Substitutions in a nanobody against a Serratia leucine rich repeat variant

The surface this nanobody covers on its target, a leucine rich repeat variant from Serratia, is built mostly of helices, with aromatic and methionine side chains lying among charged ones. Every structure and every effect on binding described here is computed, and none is measured.

Target sequence: MINSAKEFITLRESDNPDDYHRAIHEDIHADVWDDVIDNHPDMKVWIIANKNVPLRILKKLVNDQNKDVRFSIAMKRKLDFDLFDKLASDEDYSVRLCIARNKKVPTEILKKLSNDHEETIREVANQKLGN

Starting nanobody: QVQLQESGGGLVQAGGSLRLSCAASGRTLFISAMGWFRQAPGKEREFVAAIKLRSGSTKYVDSVKGRFTISRDNSKNTVYLEMNSLKPEDTAVYYCGALLLNEENTVDPDEYFYWGQGTQVTVSS

Predicted structure:
Amino acid sequence: MINSAKEFITLRESDNPDDYHRAIHEDIHADVWDDVIDNHPDMKVWIIANKNVPLRILKKLVNDQNKDVRFSIAMKRKLDFDLFDKLASDEDYSVRLCIARNKKVPTEILKKLSNDHEETIREVANQKLGN
Amino acid sequence: QVQLQESGGGLVQAGGSLRLSCAASGRTLFISAMGWFRQAPGKEREFVAAIKLRSGSTKYVDSVKGRFTISRDNSKNTVYLEMNSLKPEDTAVYYCGALLLNEENTVDPDEYFYWGQGTQVTVSS
């Protein structure tokens, strides 16, 4: 278990493959999630990449000003419908395309994206819908 | 958005060598691994080689081990595939793929988010 923001950052910045795997796969103590997102904004993308990221952290960050943070959320397969819906309406093209490509995207969200103003997003959504 | 541009394909006689390049541009911050896949006519896309960009760790399909070498130049966001002792069965379109964030399952093409347009490699007997 990762027990501090310093420990997480050390593991993520390590060149040792075992440390990098720990940063992605190990459980993170509940207080550490909030410490990283509040005090280490450059690590938001990387703590979201941890496979144990709680849904509440994704919801806390879904409106982040940094599109790279929102993009990293859009990559997660454990999104609920509200997160899919919010990110499918994101101003950033790459975030919306990421949702269209997400393996867990709900059909209703694909129907919304089939009307997106960007042709590439409409094409991906329609292909998945069978249109 | 990430764009991948392959180069270095061509026609070569059996026993010959080619060097493929794949340059990544755009939102490259998230790229954790890059891989080479190949597709012969009438066949599915097959894993060839992958490299993890942070560690340099590599993986190869058995049929190319000892003949092909994948390498990286992180300063140029580019990976290379040195192909030696080429055989007619190596003939295919070679695609570069980018795996984002997590570097697990580098052999599974379904895990790759971005792909290049491909470069033809033809090995004549």

Residues are numbered sequentially along each chain, without an antibody scheme. At the start, the binder's CDR1 loop lies against target V45, W46, D68 and F71, CDR2 meets the stretch from target R12 to Y20, and CDR3 reaches across target M75 toward R101 and K103. All substitutions are in the binder, and each variant is built on and compared with the working design, the best so far.

1. What do F30R and F113E together do to the interaction with the target? Prediction: They loosen it greatly, and the starting design stays. Binder F30 in CDR1 rests on target V45, D68 and F71, while F113 in CDR3 lies against target M75, C98 and R101. The variant cannot be placed reliably, so its contacts are unknown. Charges probably suit these largely nonpolar sites poorly.

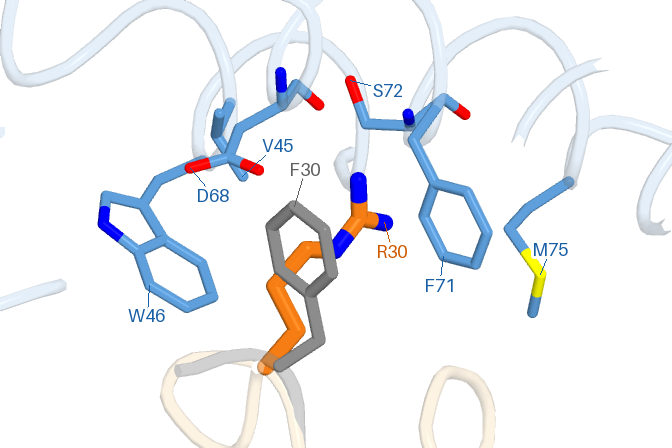
F30R, with the variant laid onto the earlier pose, shows the old side chain in gray, the new in orange, and target residues including V45, D68 and F71 in blue. The close-ups each come from a single predicted structure, whose polar contacts are dashed; some don't hold up in repeat predictions, and the text doesn't count them.

2. Would the binder bind better or worse after R27Y and F113E? Prediction: Much worse, with no dependable pose. Tyrosine cannot keep the salt bridges from CDR1's R27 to target D68 and D92, and glutamate again replaces the ring at 113. F113E is common to both failures, which makes it a suspect, but its effect is not isolated.

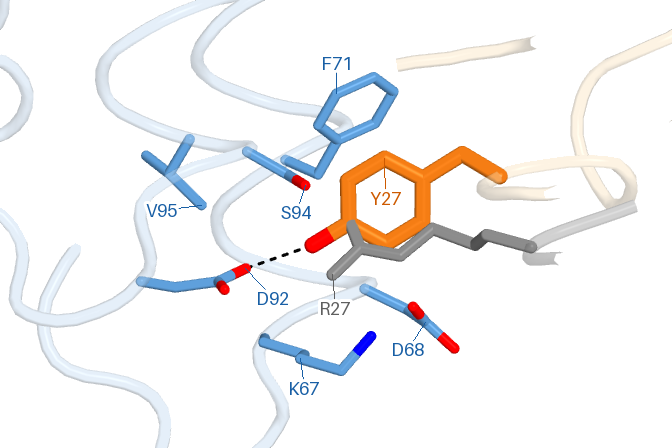
R27Y is shown with target K67, D68 and D92.

3. Does the pair S57E and F113Y impair binding? Prediction: No, it improves binding greatly, and this becomes the working design. Binder Y113 stays against target R101 and adds a backbone hydrogen bond to it, giving up target M75 and C98. Position 57 in CDR2 has no lasting contact before or after. Elsewhere, binder F30 gains target S72 and M75, and binder E103 forms a salt bridge with target R77, although binder L101 and E104 lose some packing. The gain may come from the interface settling differently.

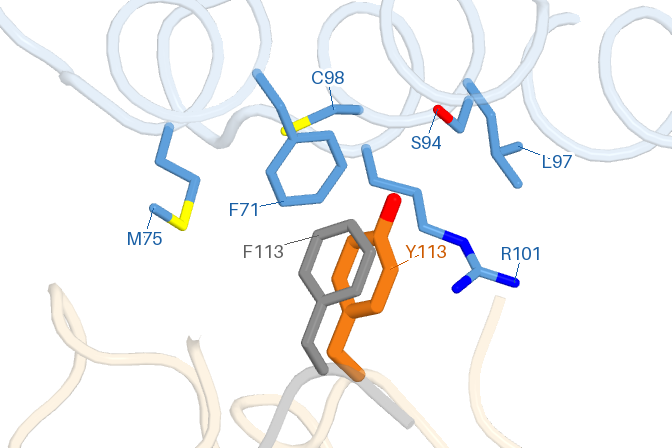
F113Y is shown with target M75, C98 and R101.

4. True or false: would the variant with R54W and N102L outperform the working design? Prediction: False, it would bind less well. In CDR2, R54 hydrogen bonds to the backbone of target R12 and S14 and leans on Y20. Tryptophan lies against target P17 and Y20 but loses those bonds. In CDR3, leucine exchanges N102's glancing contacts for packing against target A49 and K76. The added nonpolar contact apparently fails to pay for the changes.

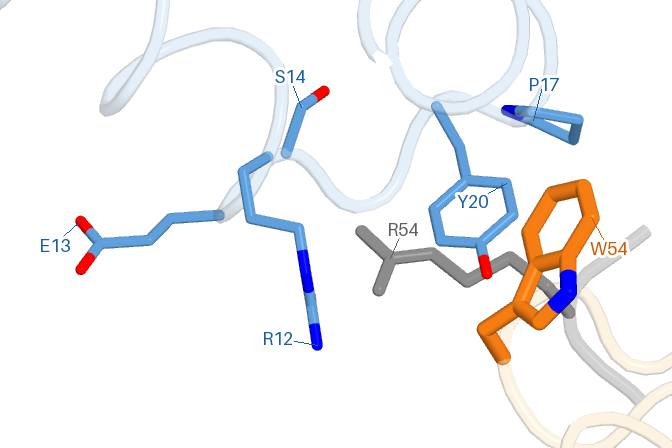
R54W is shown with target R12, S14, P17 and Y20.

5. What do L29F and L100F do to affinity for the target? Prediction: They lower it sharply. Binder L29 in CDR1 sits against target W46 and D68, and L100 in CDR3 against target F71 and M75. The variant has no trustworthy pose. Phenylalanine is also hydrophobic, so its larger, rigid shape may be the difficulty at one or both sites.

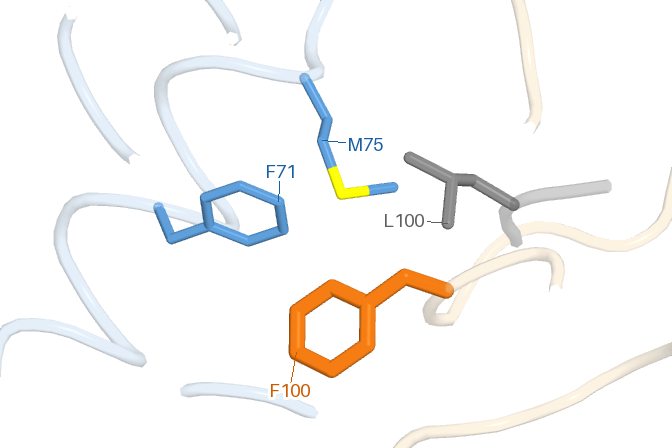
L100F is shown with target F71 and M75.

6. Is the variant with F30I and Y114W a stronger binder? Prediction: No, it is far weaker, and its placement is uncertain. Binder F30 spreads across target V45, D68, F71, S72 and M75, whereas Y114 in CDR3 only grazes target F71. A smaller, branched isoleucine plausibly cannot cover the same patch, though the bulk of tryptophan could also interfere.

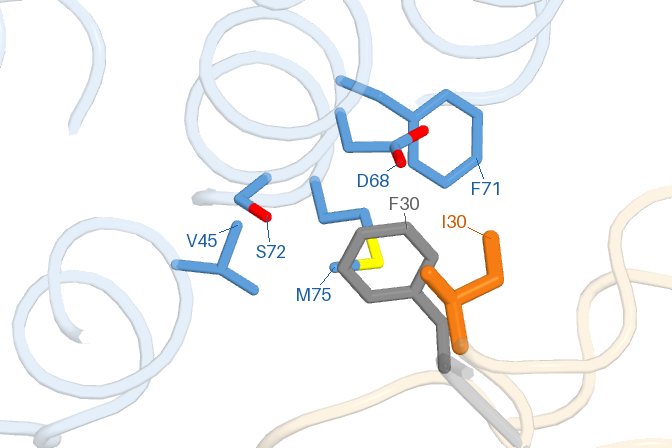
F30I is shown with target V45, D68, F71, S72 and M75.

7. What do R54F and Y113F do to the interaction? Prediction: They loosen it. Binder F54 keeps contact with target Y20 but cannot make arginine's hydrogen bonds. Binder F113 retains the packing and backbone bond with target R101 and regains C98, while framework residue Q1 adds a backbone bond to target S94. The cost could lie in losing the arginine, the tyrosine hydroxyl or both.

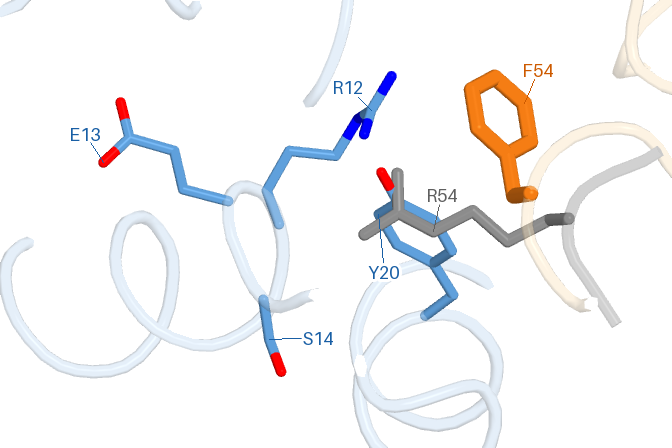
R54F is shown with target R12, E13, S14 and Y20.

8. Would binding be better or worse after R54V and E111Q? Prediction: Neither, it should be similar, so the working design stays. Valine keeps contact with target Y20, losing both the backbone bonds and the like charge beside target R12. In CDR3, Q111 gives up the salt bridge to target K103. These polar contacts therefore seem dispensable, perhaps because relief from repulsion offsets their loss.

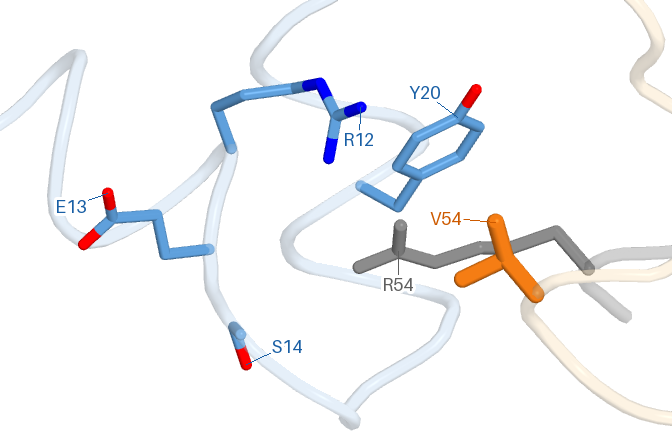
R54V is shown with target R12, E13, S14 and Y20.

9. Do N102V and Y113L impair binding? Prediction: Yes, severely. Binder V102 only brushes target K51. Binder L113 keeps the backbone bond to target R101, but its side chain now rests on target F71 instead. Binder L101 regains target S72, while the earlier gains at binder F30 and E103 disappear. This suggests that a ring against target R101 helps position the wider interface, although V102 may share the blame.

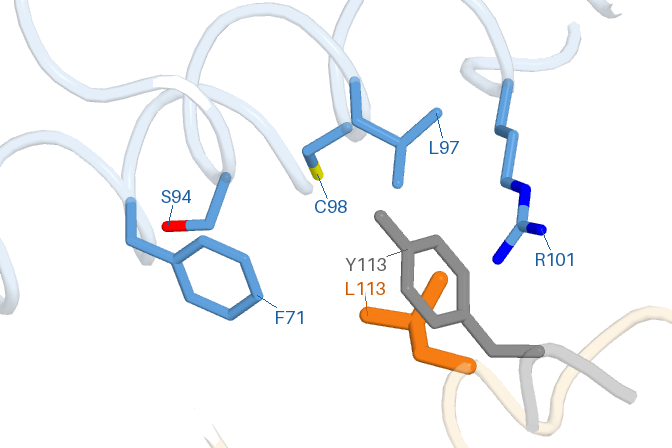
Y113L is shown with target F71, C98 and R101.

10. True or false: would the variant with N102V and E104V bind better than the working design? Prediction: False, it would fall far short, with no reliable pose. Binder N102 lightly touches target K51, M75 and K76, and its CDR3 neighbor E104 skims target H25 and K51. Such faint contacts do not explain so large a loss. Two branched, nonpolar residues might distort the loop or sit poorly beside the lysines.

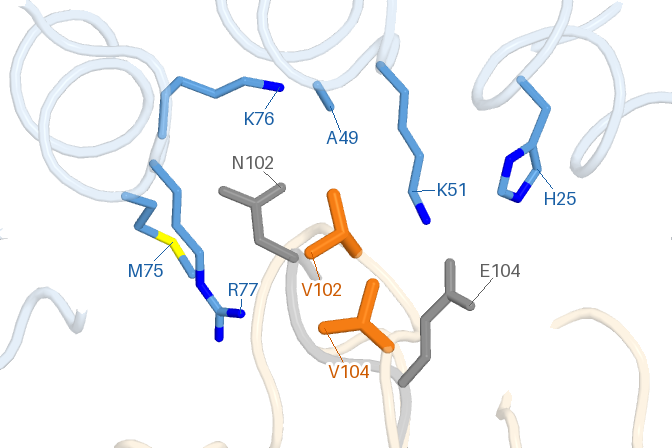
N102V and E104V are shown with target H25, K51, M75 and K76.

11. What happens to affinity with L29F and L100N? Prediction: It drops steeply, and again the binder cannot be placed with confidence. Asparagine is a polar replacement for a leucine lying on target F71 and M75. Yet both variants that alter position 100 also carry L29F, so crowding near target W46 and D68 could account for both results.

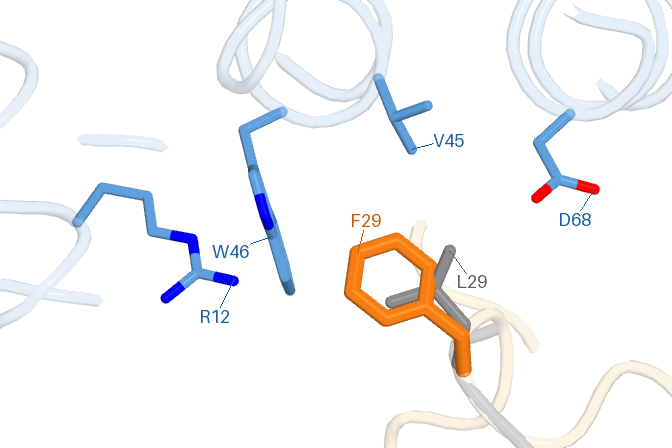
L29F is shown with target V45, W46 and D68.

12. Is the variant with R27D and D110S a stronger binder? Prediction: Yes, stronger, and it becomes the working design. Reversing the charge at 27 trades a salt bridge with target D68 for one with K67, though it leaves aspartate near the like charge of target D68. In CDR3, D110 has no steady partner, while S110 just reaches target K103. The new pairing may suit CDR1 better, but either substitution could be responsible.

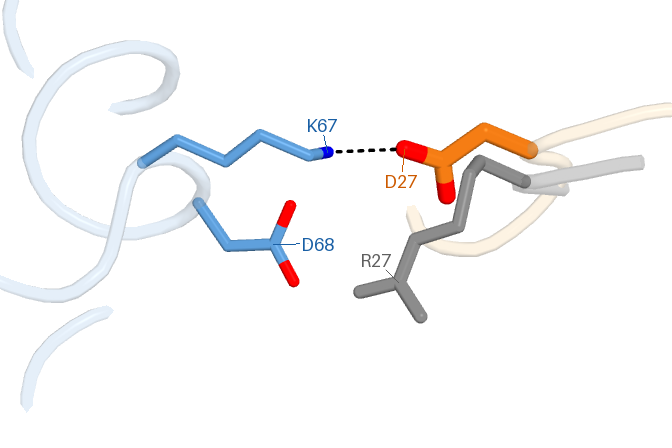
R27D is shown with target K67 and D68.

13. What do K52R and S55T, both in CDR2, do to the interaction? Prediction: Nothing notable; it holds, and the working design is unchanged. Position 52 makes no lasting contact with either side chain. Threonine keeps serine's packing against target P17 and Y20 but loses the hydrogen bond to Y20, while binder E57 comes to rest on target P17. These small changes may cancel.

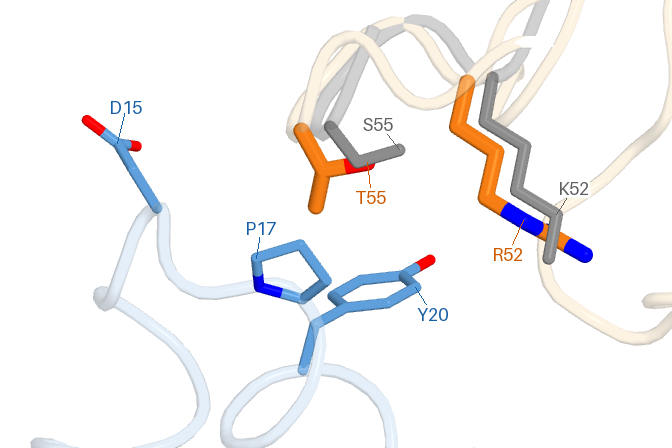
S55T and K52R are shown with target D15, P17 and Y20.

14. Would the binder do better or worse with S55T and V107T? Prediction: Neither, binding should be similar, and the pair is not kept. Here binder T55 touches target P17 but loses Y20, and position 107 in CDR3 has no steady contact either way. Serine's hydrogen bond again appears to matter little.

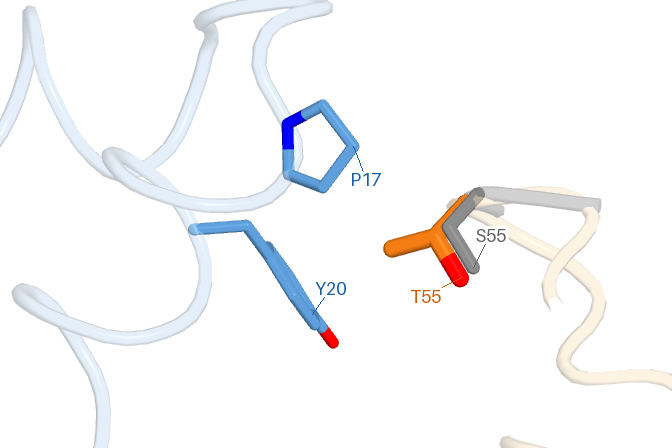
S55T is shown with target P17 and Y20.

15. Do S55T and L101A impair binding? Prediction: No, they improve it, and both enter the working design. Binder T55 lies against target P17 and Y20. In CDR3, L101 contacts target W46, A49 and M75, whereas alanine scarcely reaches W46. Binder F30 now gains target W46 and binder E57 gains target P17, while binder R54 stops packing against target R12. Since S55T appears in two neutral variants, L101A is the likelier contributor, perhaps by making room for the F30 ring.

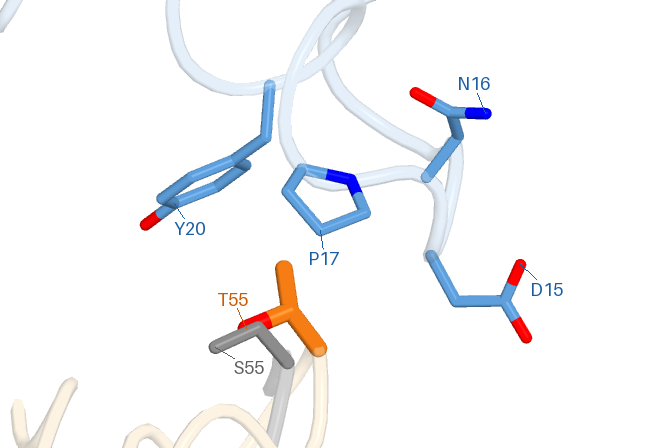
S55T is shown with target D15, N16, P17 and Y20.

16. True or false: would the variant with D27H and R54G outperform the working design? Prediction: False, it would bind far less well. Binder D27 by now only grazes target K67, and histidine makes a hydrogen bond to target D68. Glycine, however, loses R54's bond to the backbone of target E13 and its packing against E13, S14, D15 and Y20. Binder E57 also leaves target P17. Removing the side chain at 54 probably unseats CDR2, although H27 may contribute.

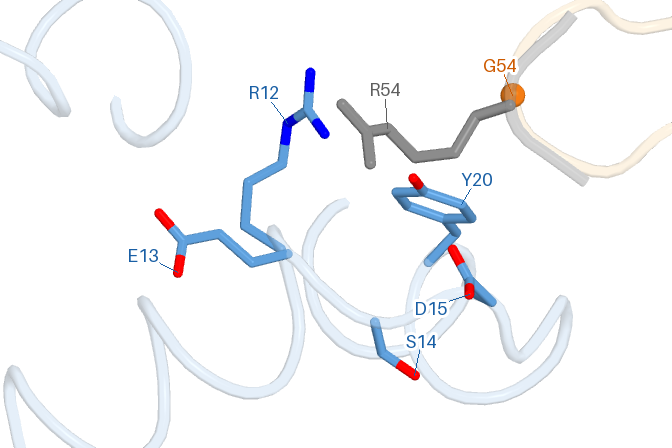
R54G is shown with target R12, E13, S14, D15 and Y20.

The best design overall is variant 15, which carries R27D, S55T, S57E, L101A, D110S and F113Y. It is predicted to bind far better than the start, and its interface is modelled with confidence.

Final nanobody: QVQLQESGGGLVQAGGSLRLSCAASGDTLFISAMGWFRQAPGKEREFVAAIKLRTGETKYVDSVKGRFTISRDNSKNTVYLEMNSLKPEDTAVYYCGALLANEENTVDPSEYYYWGQGTQVTVSS

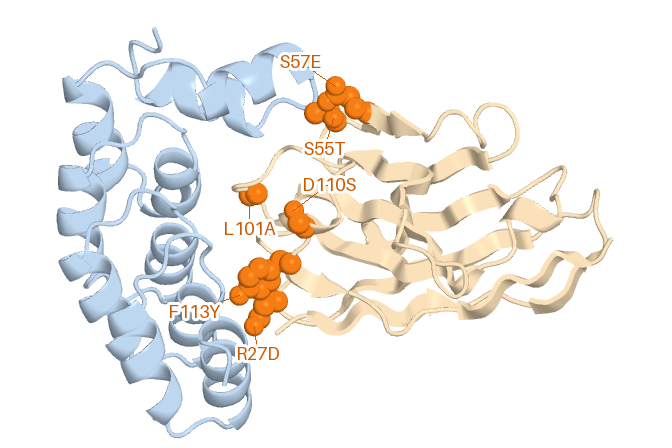
The whole final complex shows the target in pale blue and the binder in pale orange, with side chains that differ from the start as orange spheres.

What, then, does this target want from a binder? The predictions favor a closely fitted nonpolar center: phenylalanine at binder position 30 over target V45, W46, F71 and M75, flanked by leucines at 29 and 100, with a small residue at 101. They also favor an aromatic ring, preferably tyrosine, at binder position 113 against target R101.

Around that center, they favor a side chain at binder position 54 that reaches target Y20, with arginine retained and valine tolerated, and serine or threonine at 55 beside target P17. The best design has aspartate at 27 near target K67 and keeps binder N102, E103 and E104 polar, facing target K51, R77 and H25 respectively. The salt bridge from binder E111 appears optional.

The predictions argue against charges at binder positions 30 and 113, aliphatic replacements for those rings, phenylalanine at 29, glycine or large aromatics at 54, and nonpolar residues at 102 and 104. Because every variant changes two residues, each preference remains an inference from paired substitutions.